The target was the CARD domain-containing protein from Patella caerulea.

Target sequence: MATEDERSRGRMNDSDYDVIQRNTPYLREQLIGKDIVDIMFAKHIINRDQVVEVDKQMKKSRPEGIRVLLGFLMDSGGVNAMEPFIECLNDAGFKHVADKLKRDRQVTADAKYVD

Starting minibinder sequence: SEEEESDEEMERRQYSAMIVFLSQYGRARSSPELSAMGRRLRRAVNDPDADDEDIEELYEEYSRPIRKNDEIGDNYHDFSEAYLRR

Structure prediction before any mutation:
Amino acid sequence: MATEDERSRGRMNDSDYDVIQRNTPYLREQLIGKDIVDIMFAKHIINRDQVVEVDKQMKKSRPEGIRVLLGFLMDSGGVNAMEPFIECLNDAGFKHVADKLKRDRQVTADAKYVD
Amino acid sequence: SEEEESDEEMERRQYSAMIVFLSQYGRARSSPELSAMGRRLRRAVNDPDADDEDIEELYEEYSRPIRKNDEIGDNYHDFSEAYLRR
């Protein structure tokens, strides 16, 4: 029968989750989300209902809309959602943001081997 | 004493950063198109009849040519980080 994983892709892995969470203030400052939302939908990171909710929140407050978008990414974008999210950032022209997330992702990975 | 900035205050500072950037960078590069965008966004921000949605729509529209051009985008990134940090 039809698979059920299209409705939810699962929570982002803990390391990437932490990277997004740490960078939430920076992401709310730097992202302008309409183009990102459309690309994230095209890449299956978020579904149509999530697009509708983000658009609704962005009409009230772009920083709040970005926070809601990041919540959907972190909680339901999939275990490995960071990779397609970074692709979305580059596709939308947010190369500096993509590069910062890549760097912080690597720093977090390296910190786990210090112990 | 250090009150957390509201979303509205953050948005107003972001609009200001783009206005100043487009005006200065447009003059420095002799770009009437970028300078005109800066003037248009400034008029919207200062217009008592413009609502917040109109201002946000222009901000998003004008962000695209900045983001999609590497030279402009690099300059805006450096400018906006300094401007928004104070």

All structures and effects on binding described here were computed, not measured in the lab.

The first candidate changed the binder's Glu81 to Gln, in helix 4, and was a better predicted binder than the starting design. Glu81 had only grazed target Tyr26, and Gln81 made similarly faint contact with Tyr26, Glu29 and Gln30. Elsewhere, binder His77 and Ser80 gained hydrogen bonds to target Tyr26 and Gln30, respectively, and binder Met10 settled against target Glu29. Removing a negative charge near Glu29 may have let the helix sit more closely. This design became the incumbent.

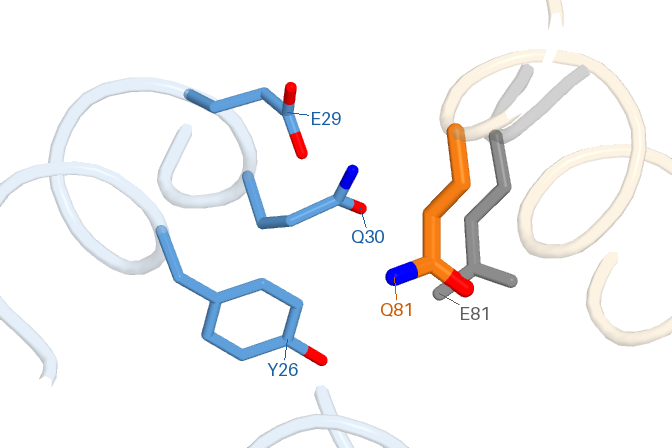
Binder Glu81 to Gln beside target Tyr26, Glu29 and Gln30, with the old side chain gray, the new one orange and target residues blue. In every panel, a dashed line is a polar contact in that particular model; the discussion ignores those that don't recur across predictions.

Changing Glu60 to Leu, in binder helix 3, gave a far poorer predicted binder. The glutamate had touched target Gly33 and hydrogen-bonded to the Lys34 backbone, although it lay near the like-charged Asp35. Leucine only rested against target Ile32, which suggested that this site preferred a polar group. Glu60 stayed.

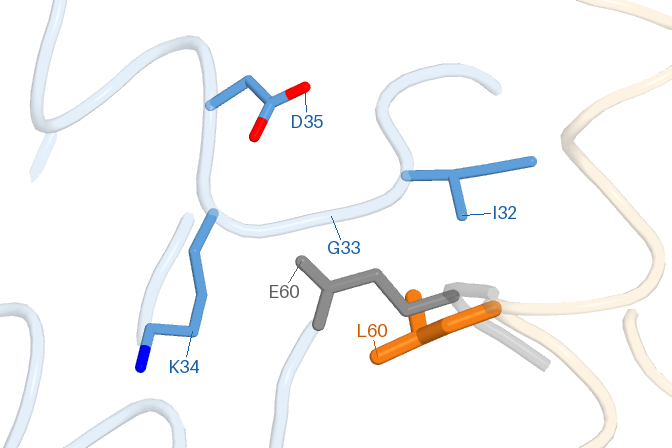
Binder Glu60 to Leu, with target Ile32, Gly33, Lys34 and Asp35.

With binder Gln81 changed to Asp, the candidate came out far behind in the prediction. Aspartate held no consistent contact with the target, and in helix 1 binder Met10 and Gln14 both lost contacts with target Arg28. Both acids had now trailed glutamine here, consistent with repulsion from target Glu29.

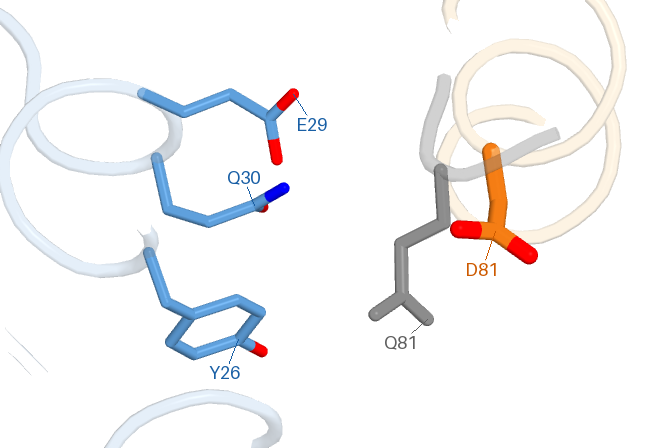
Binder Gln81 to Asp, with target Tyr26, Glu29 and Gln30.

Asp7 to Gln, in binder helix 1, made a poorer predicted binder. Aspartate had formed a salt bridge with target Arg28 and a hydrogen bond to Ser61, while touching Pro63. Glutamine hydrogen-bonded to target Arg28 and Glu64 instead. Relieving the like-charge pairing with Glu64 apparently did not make up for the lost salt bridge.

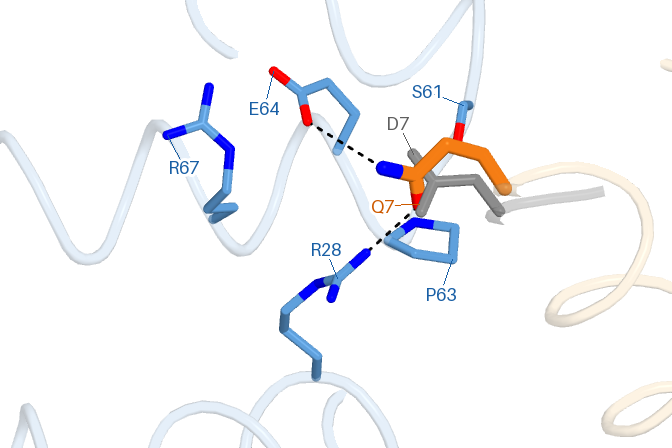
Binder Asp7 to Gln, with target Arg28, Ser61, Pro63 and Glu64.

The change of Asp70 to Glu, in binder helix 4, left the prediction about level. Aspartate's salt bridge with target Lys95 gave way to a glancing contact, so that pairing probably contributed little. The incumbent kept Asp70.

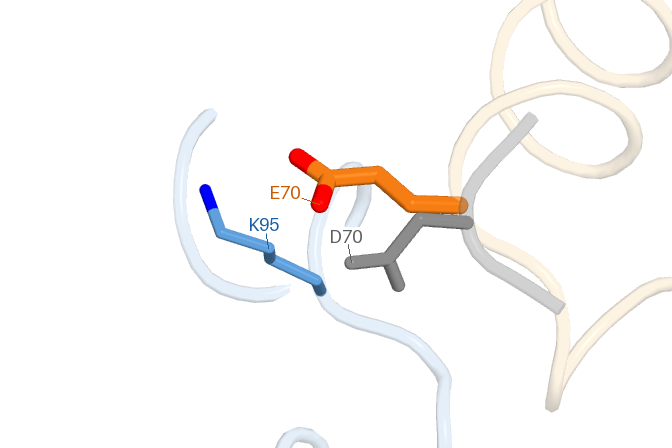
Binder Asp70 to Glu, with target Lys95.

A candidate changing Arg67 to Val, in binder helix 3, fell far behind in the prediction. Arginine had formed a salt bridge with target Asp35, hydrogen-bonded to the Ala92 backbone and lain against Gly93 and Phe94. Valine kept only the Phe94 contact. Binder Arg64 also lost its bridge to Asp35, although binder Lys68 gained one. A short, nonpolar side chain seemed unable to replace arginine's combination of reach and charge.

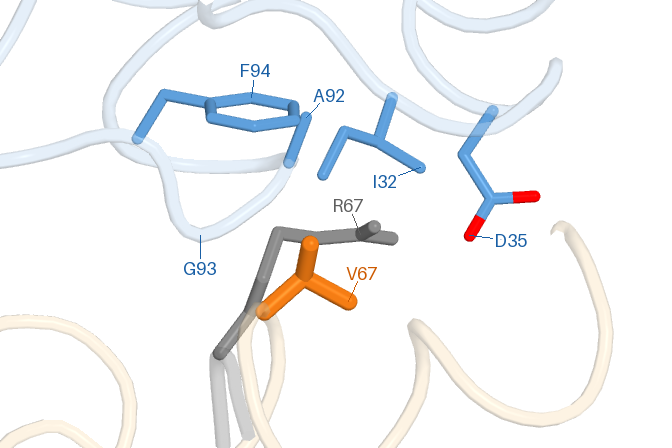
Binder Arg67 to Val, with target Ile32, Asp35, Ala92, Gly93 and Phe94.

His77 to Asp, in binder helix 4, produced a far poorer predicted binder. Histidine had hydrogen-bonded to target Tyr26 and leaned against His96. The candidate could not be placed reliably on the target, so its contacts were unknown. Exchanging the ring for a short, charged group may have undone both interactions.

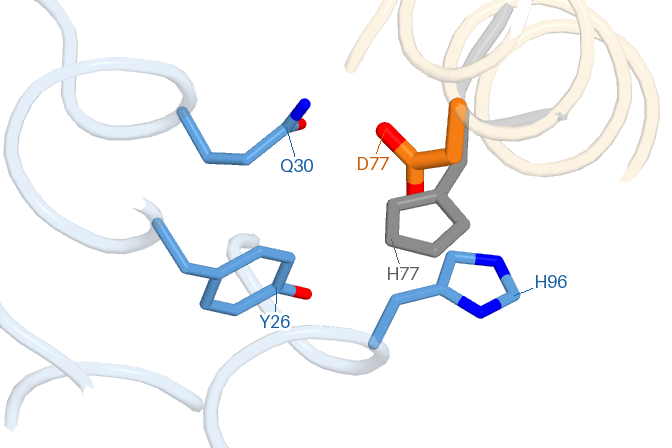
Binder His77 to Asp, laid onto the incumbent's pose, with target Tyr26, Gln30 and His96.

When binder Asp7 was changed to Tyr, the design came out behind in the prediction. The ring lay against target Arg28, Pro63 and Glu64 but reproduced neither the salt bridge nor the Ser61 hydrogen bond. Binder Met10 also lost its packing with target Arg28 and Glu29. Together with the glutamine result, this pointed to a preference for a small acid facing Arg28.

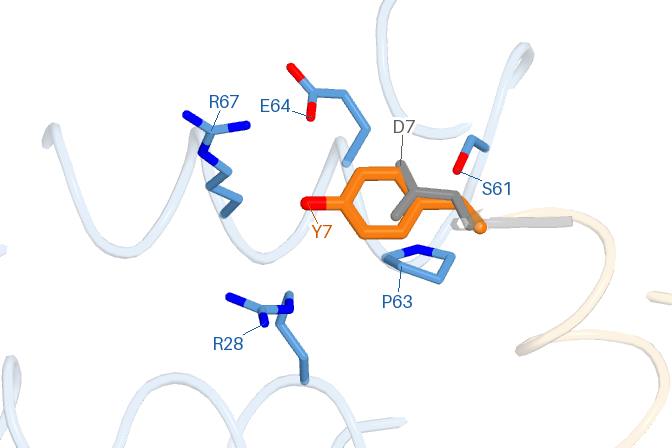
Binder Asp7 to Tyr, with target Arg28, Ser61, Pro63 and Glu64.

Changing Met10 to Trp, in binder helix 1, gave a much poorer predicted binder. Methionine had fitted among target Arg28, Glu29 and Pro63. Tryptophan retained only the latter two, and binder Gln14 lost its hydrogen bond to the Arg28 backbone. The rigid indole was probably too bulky for a space that suited a flexible chain.

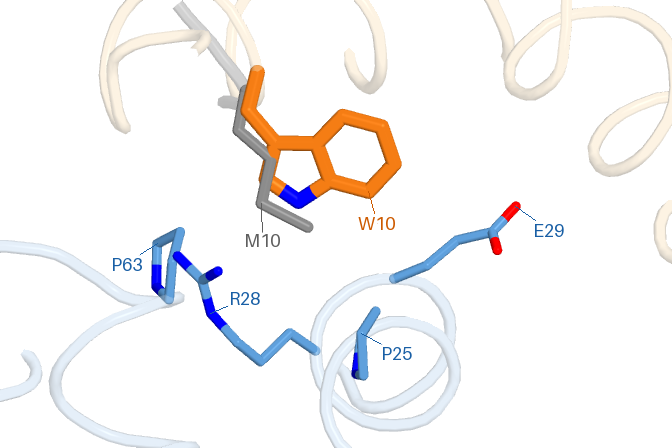
Binder Met10 to Trp, with target Pro25, Arg28, Glu29 and Pro63.

Ser63 to Ile, in binder helix 3, came out far behind in the prediction. Serine had sat against target Ile32, and no dependable binding arrangement emerged with isoleucine. Hydrophobic side chains often pair well, but there may have been no room here for a larger one.

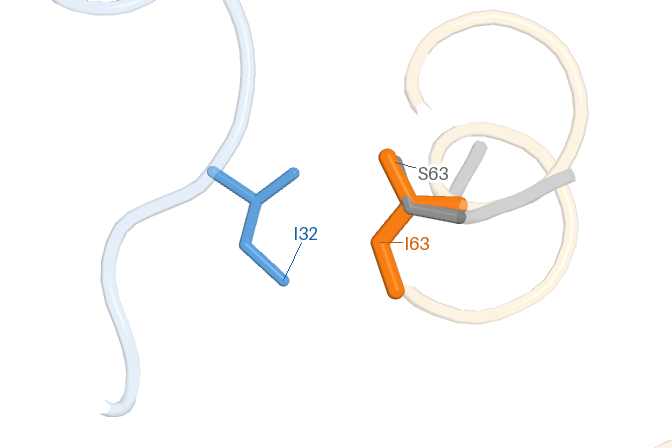
Binder Ser63 to Ile, with target Ile32.

The candidate with Glu11 changed to Leu, in binder helix 1, roughly tied with the incumbent in the prediction. Leucine replaced a hydrogen bond to the target's Arg62 backbone with packing against that residue, and still touched Pro63. The contacts of binder Met10 with target Glu29 and of binder Glu60 with the target's Lys34 backbone also lapsed, so neither seemed essential alone. The change was not kept.

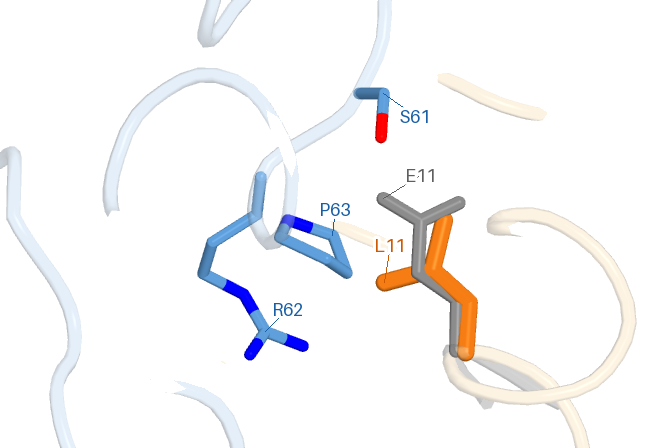
Binder Glu11 to Leu, with target Ser61, Arg62 and Pro63.

Binder Ser63 to Lys made a far poorer predicted binder. Where serine had nestled against target Ile32, lysine left the whole placement uncertain. Two larger residues of very different chemistry had now fared alike, making crowding the simplest inference.

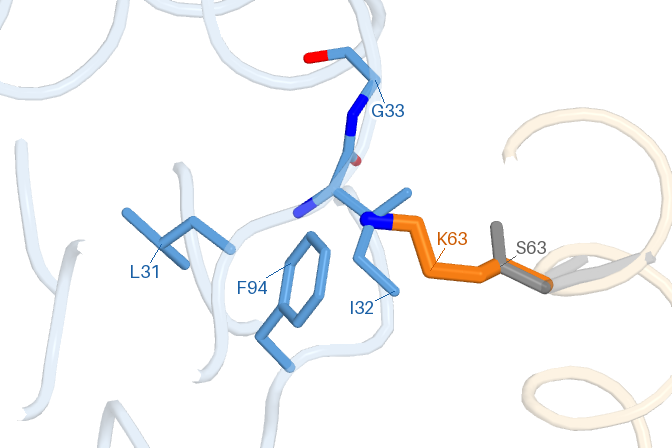
Binder Ser63 to Lys, laid onto the incumbent's pose, with target Leu31, Ile32, Gly33 and Phe94.

Changing binder Glu11 to Gln left predicted binding essentially unchanged. Glutamine stayed against target Pro63 without the hydrogen bond to the Arg62 backbone. As with leucine, neither that bond nor the negative charge appeared necessary. The incumbent retained Glu11.

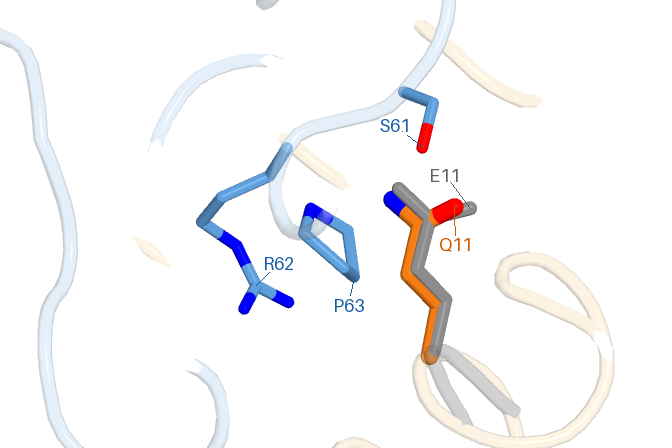
Binder Glu11 to Gln, with target Ser61, Arg62 and Pro63.

Leu84 to Gly, in binder helix 4, put the candidate far behind in the prediction. Leucine had rested on target Glu29, whereas glycine made no lasting contact. A new salt bridge from binder Arg13 to Glu29 did not compensate. The cost plausibly came from lost packing, perhaps compounded by glycine's tendency to loosen helices.

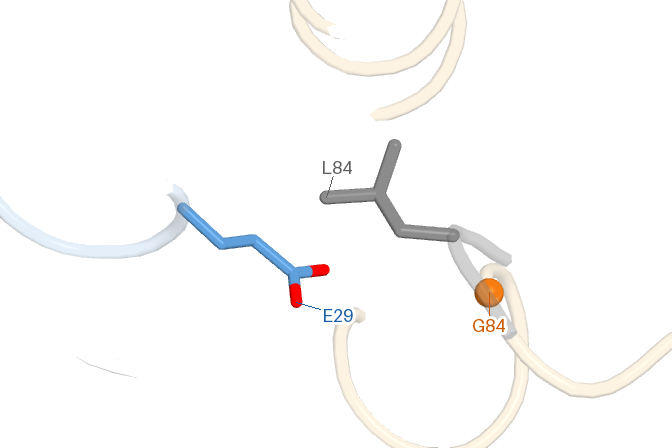
Binder Leu84 to Gly, with target Glu29.

Gly73 to Tyr, in binder helix 4, put the candidate ahead in the prediction. Glycine had scarcely reached target His96, while tyrosine lay against Phe94, Lys95 and His96. Binder Asp74 lost its own packing with His96, but the broader surface covered by the ring probably outweighed this. Tyr73 joined Gln81 in the new incumbent.

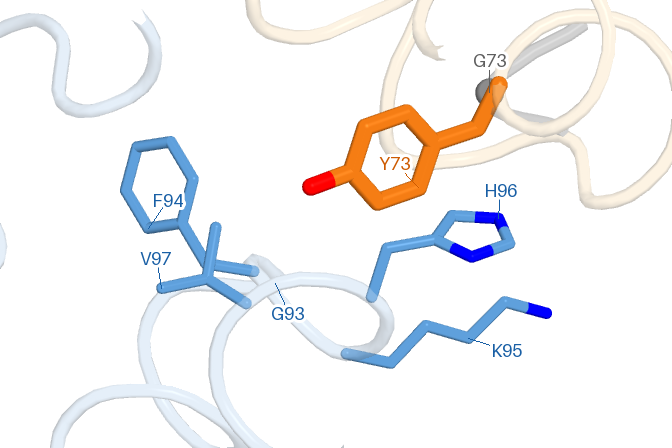
Binder Gly73 to Tyr, with target Gly93, Phe94, Lys95, His96 and Val97.

With Ser80 changed to Ala, in binder helix 4, the candidate was a much poorer predicted binder. The serine hydroxyl had hydrogen-bonded to target Gln30, which alanine merely brushed. Since the two residues differ only by that hydroxyl, the bond was the likely reason.

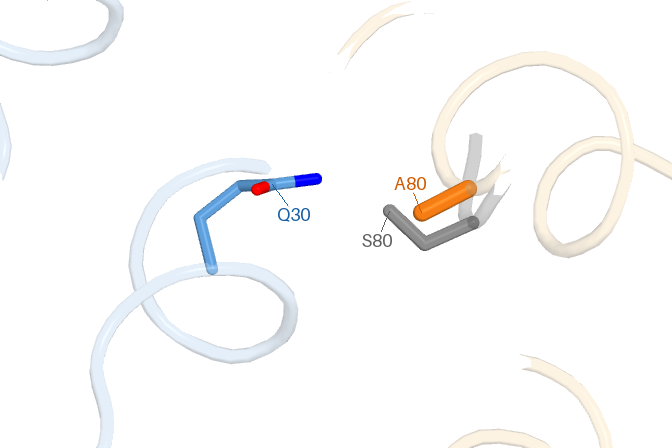
Binder Ser80 to Ala, with target Gln30.

Changing Glu56 to Asp, in binder helix 3, gave a better predicted binder. Both acids lay against target Arg62 and formed a salt bridge with it, so their own contacts did not explain the gain. Nearby, binder Glu60 left target Gly33 and settled against Ile32, Lys34 and Arg62. The shorter acid may have allowed a closer local fit, and it was kept.

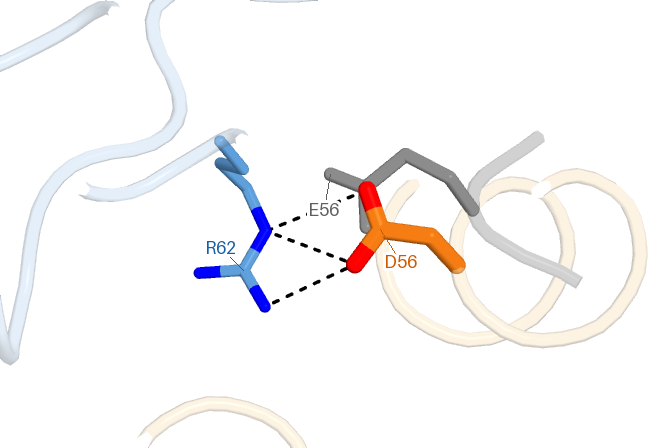
Binder Glu56 to Asp, with target Arg62.

The best design overall combined Glu56 to Asp, Gly73 to Tyr and Glu81 to Gln. It was a far better predicted binder than the starting design, with a confidently modelled interface.

Final sequence: SEEEESDEEMERRQYSAMIVFLSQYGRARSSPELSAMGRRLRRAVNDPDADDEDIDELYEEYSRPIRKNDEIYDNYHDFSQAYLRR

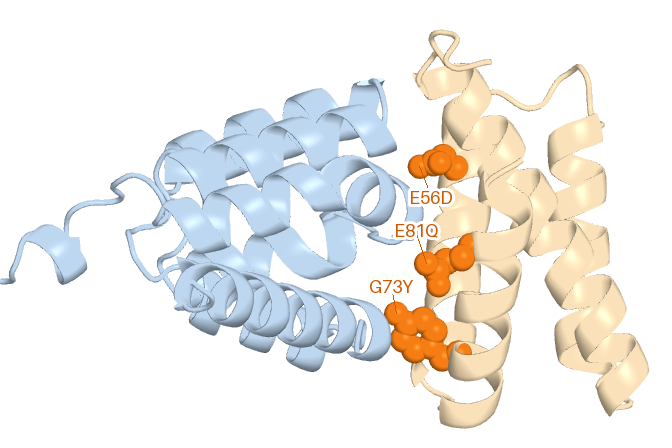
The whole final complex, with the target pale blue, the binder pale orange and the changed side chains Asp56, Tyr73 and Gln81 as orange spheres.

The predictions favored an interface spread over three binder helices. In helix 1, they preferred a small acid at position 7 facing target Arg28, and a flexible hydrophobic residue at 10 between target Arg28 and Pro63. In helix 3, they favored a short acid at 56 for target Arg62, glutamate at 60 near target Lys34, a small residue at 63 against target Ile32, and arginine at 67 spanning target Asp35 and Phe94.

In helix 4, the preferred residues were an aromatic at 73 over target Phe94 to His96, histidine at 77 between target Tyr26 and His96, serine at 80 bonding to target Gln30, a neutral amide at 81 beside target Tyr26, and leucine at 84 against target Glu29. Binder positions 11 and 70 tolerated the changes tried. The predictions argued against added bulk at 10 or 63, acids at 77 or 81, neutral replacements at 7, nonpolar ones at 60 or 67, and stripping the hydroxyl from 80 or the side chain from 84.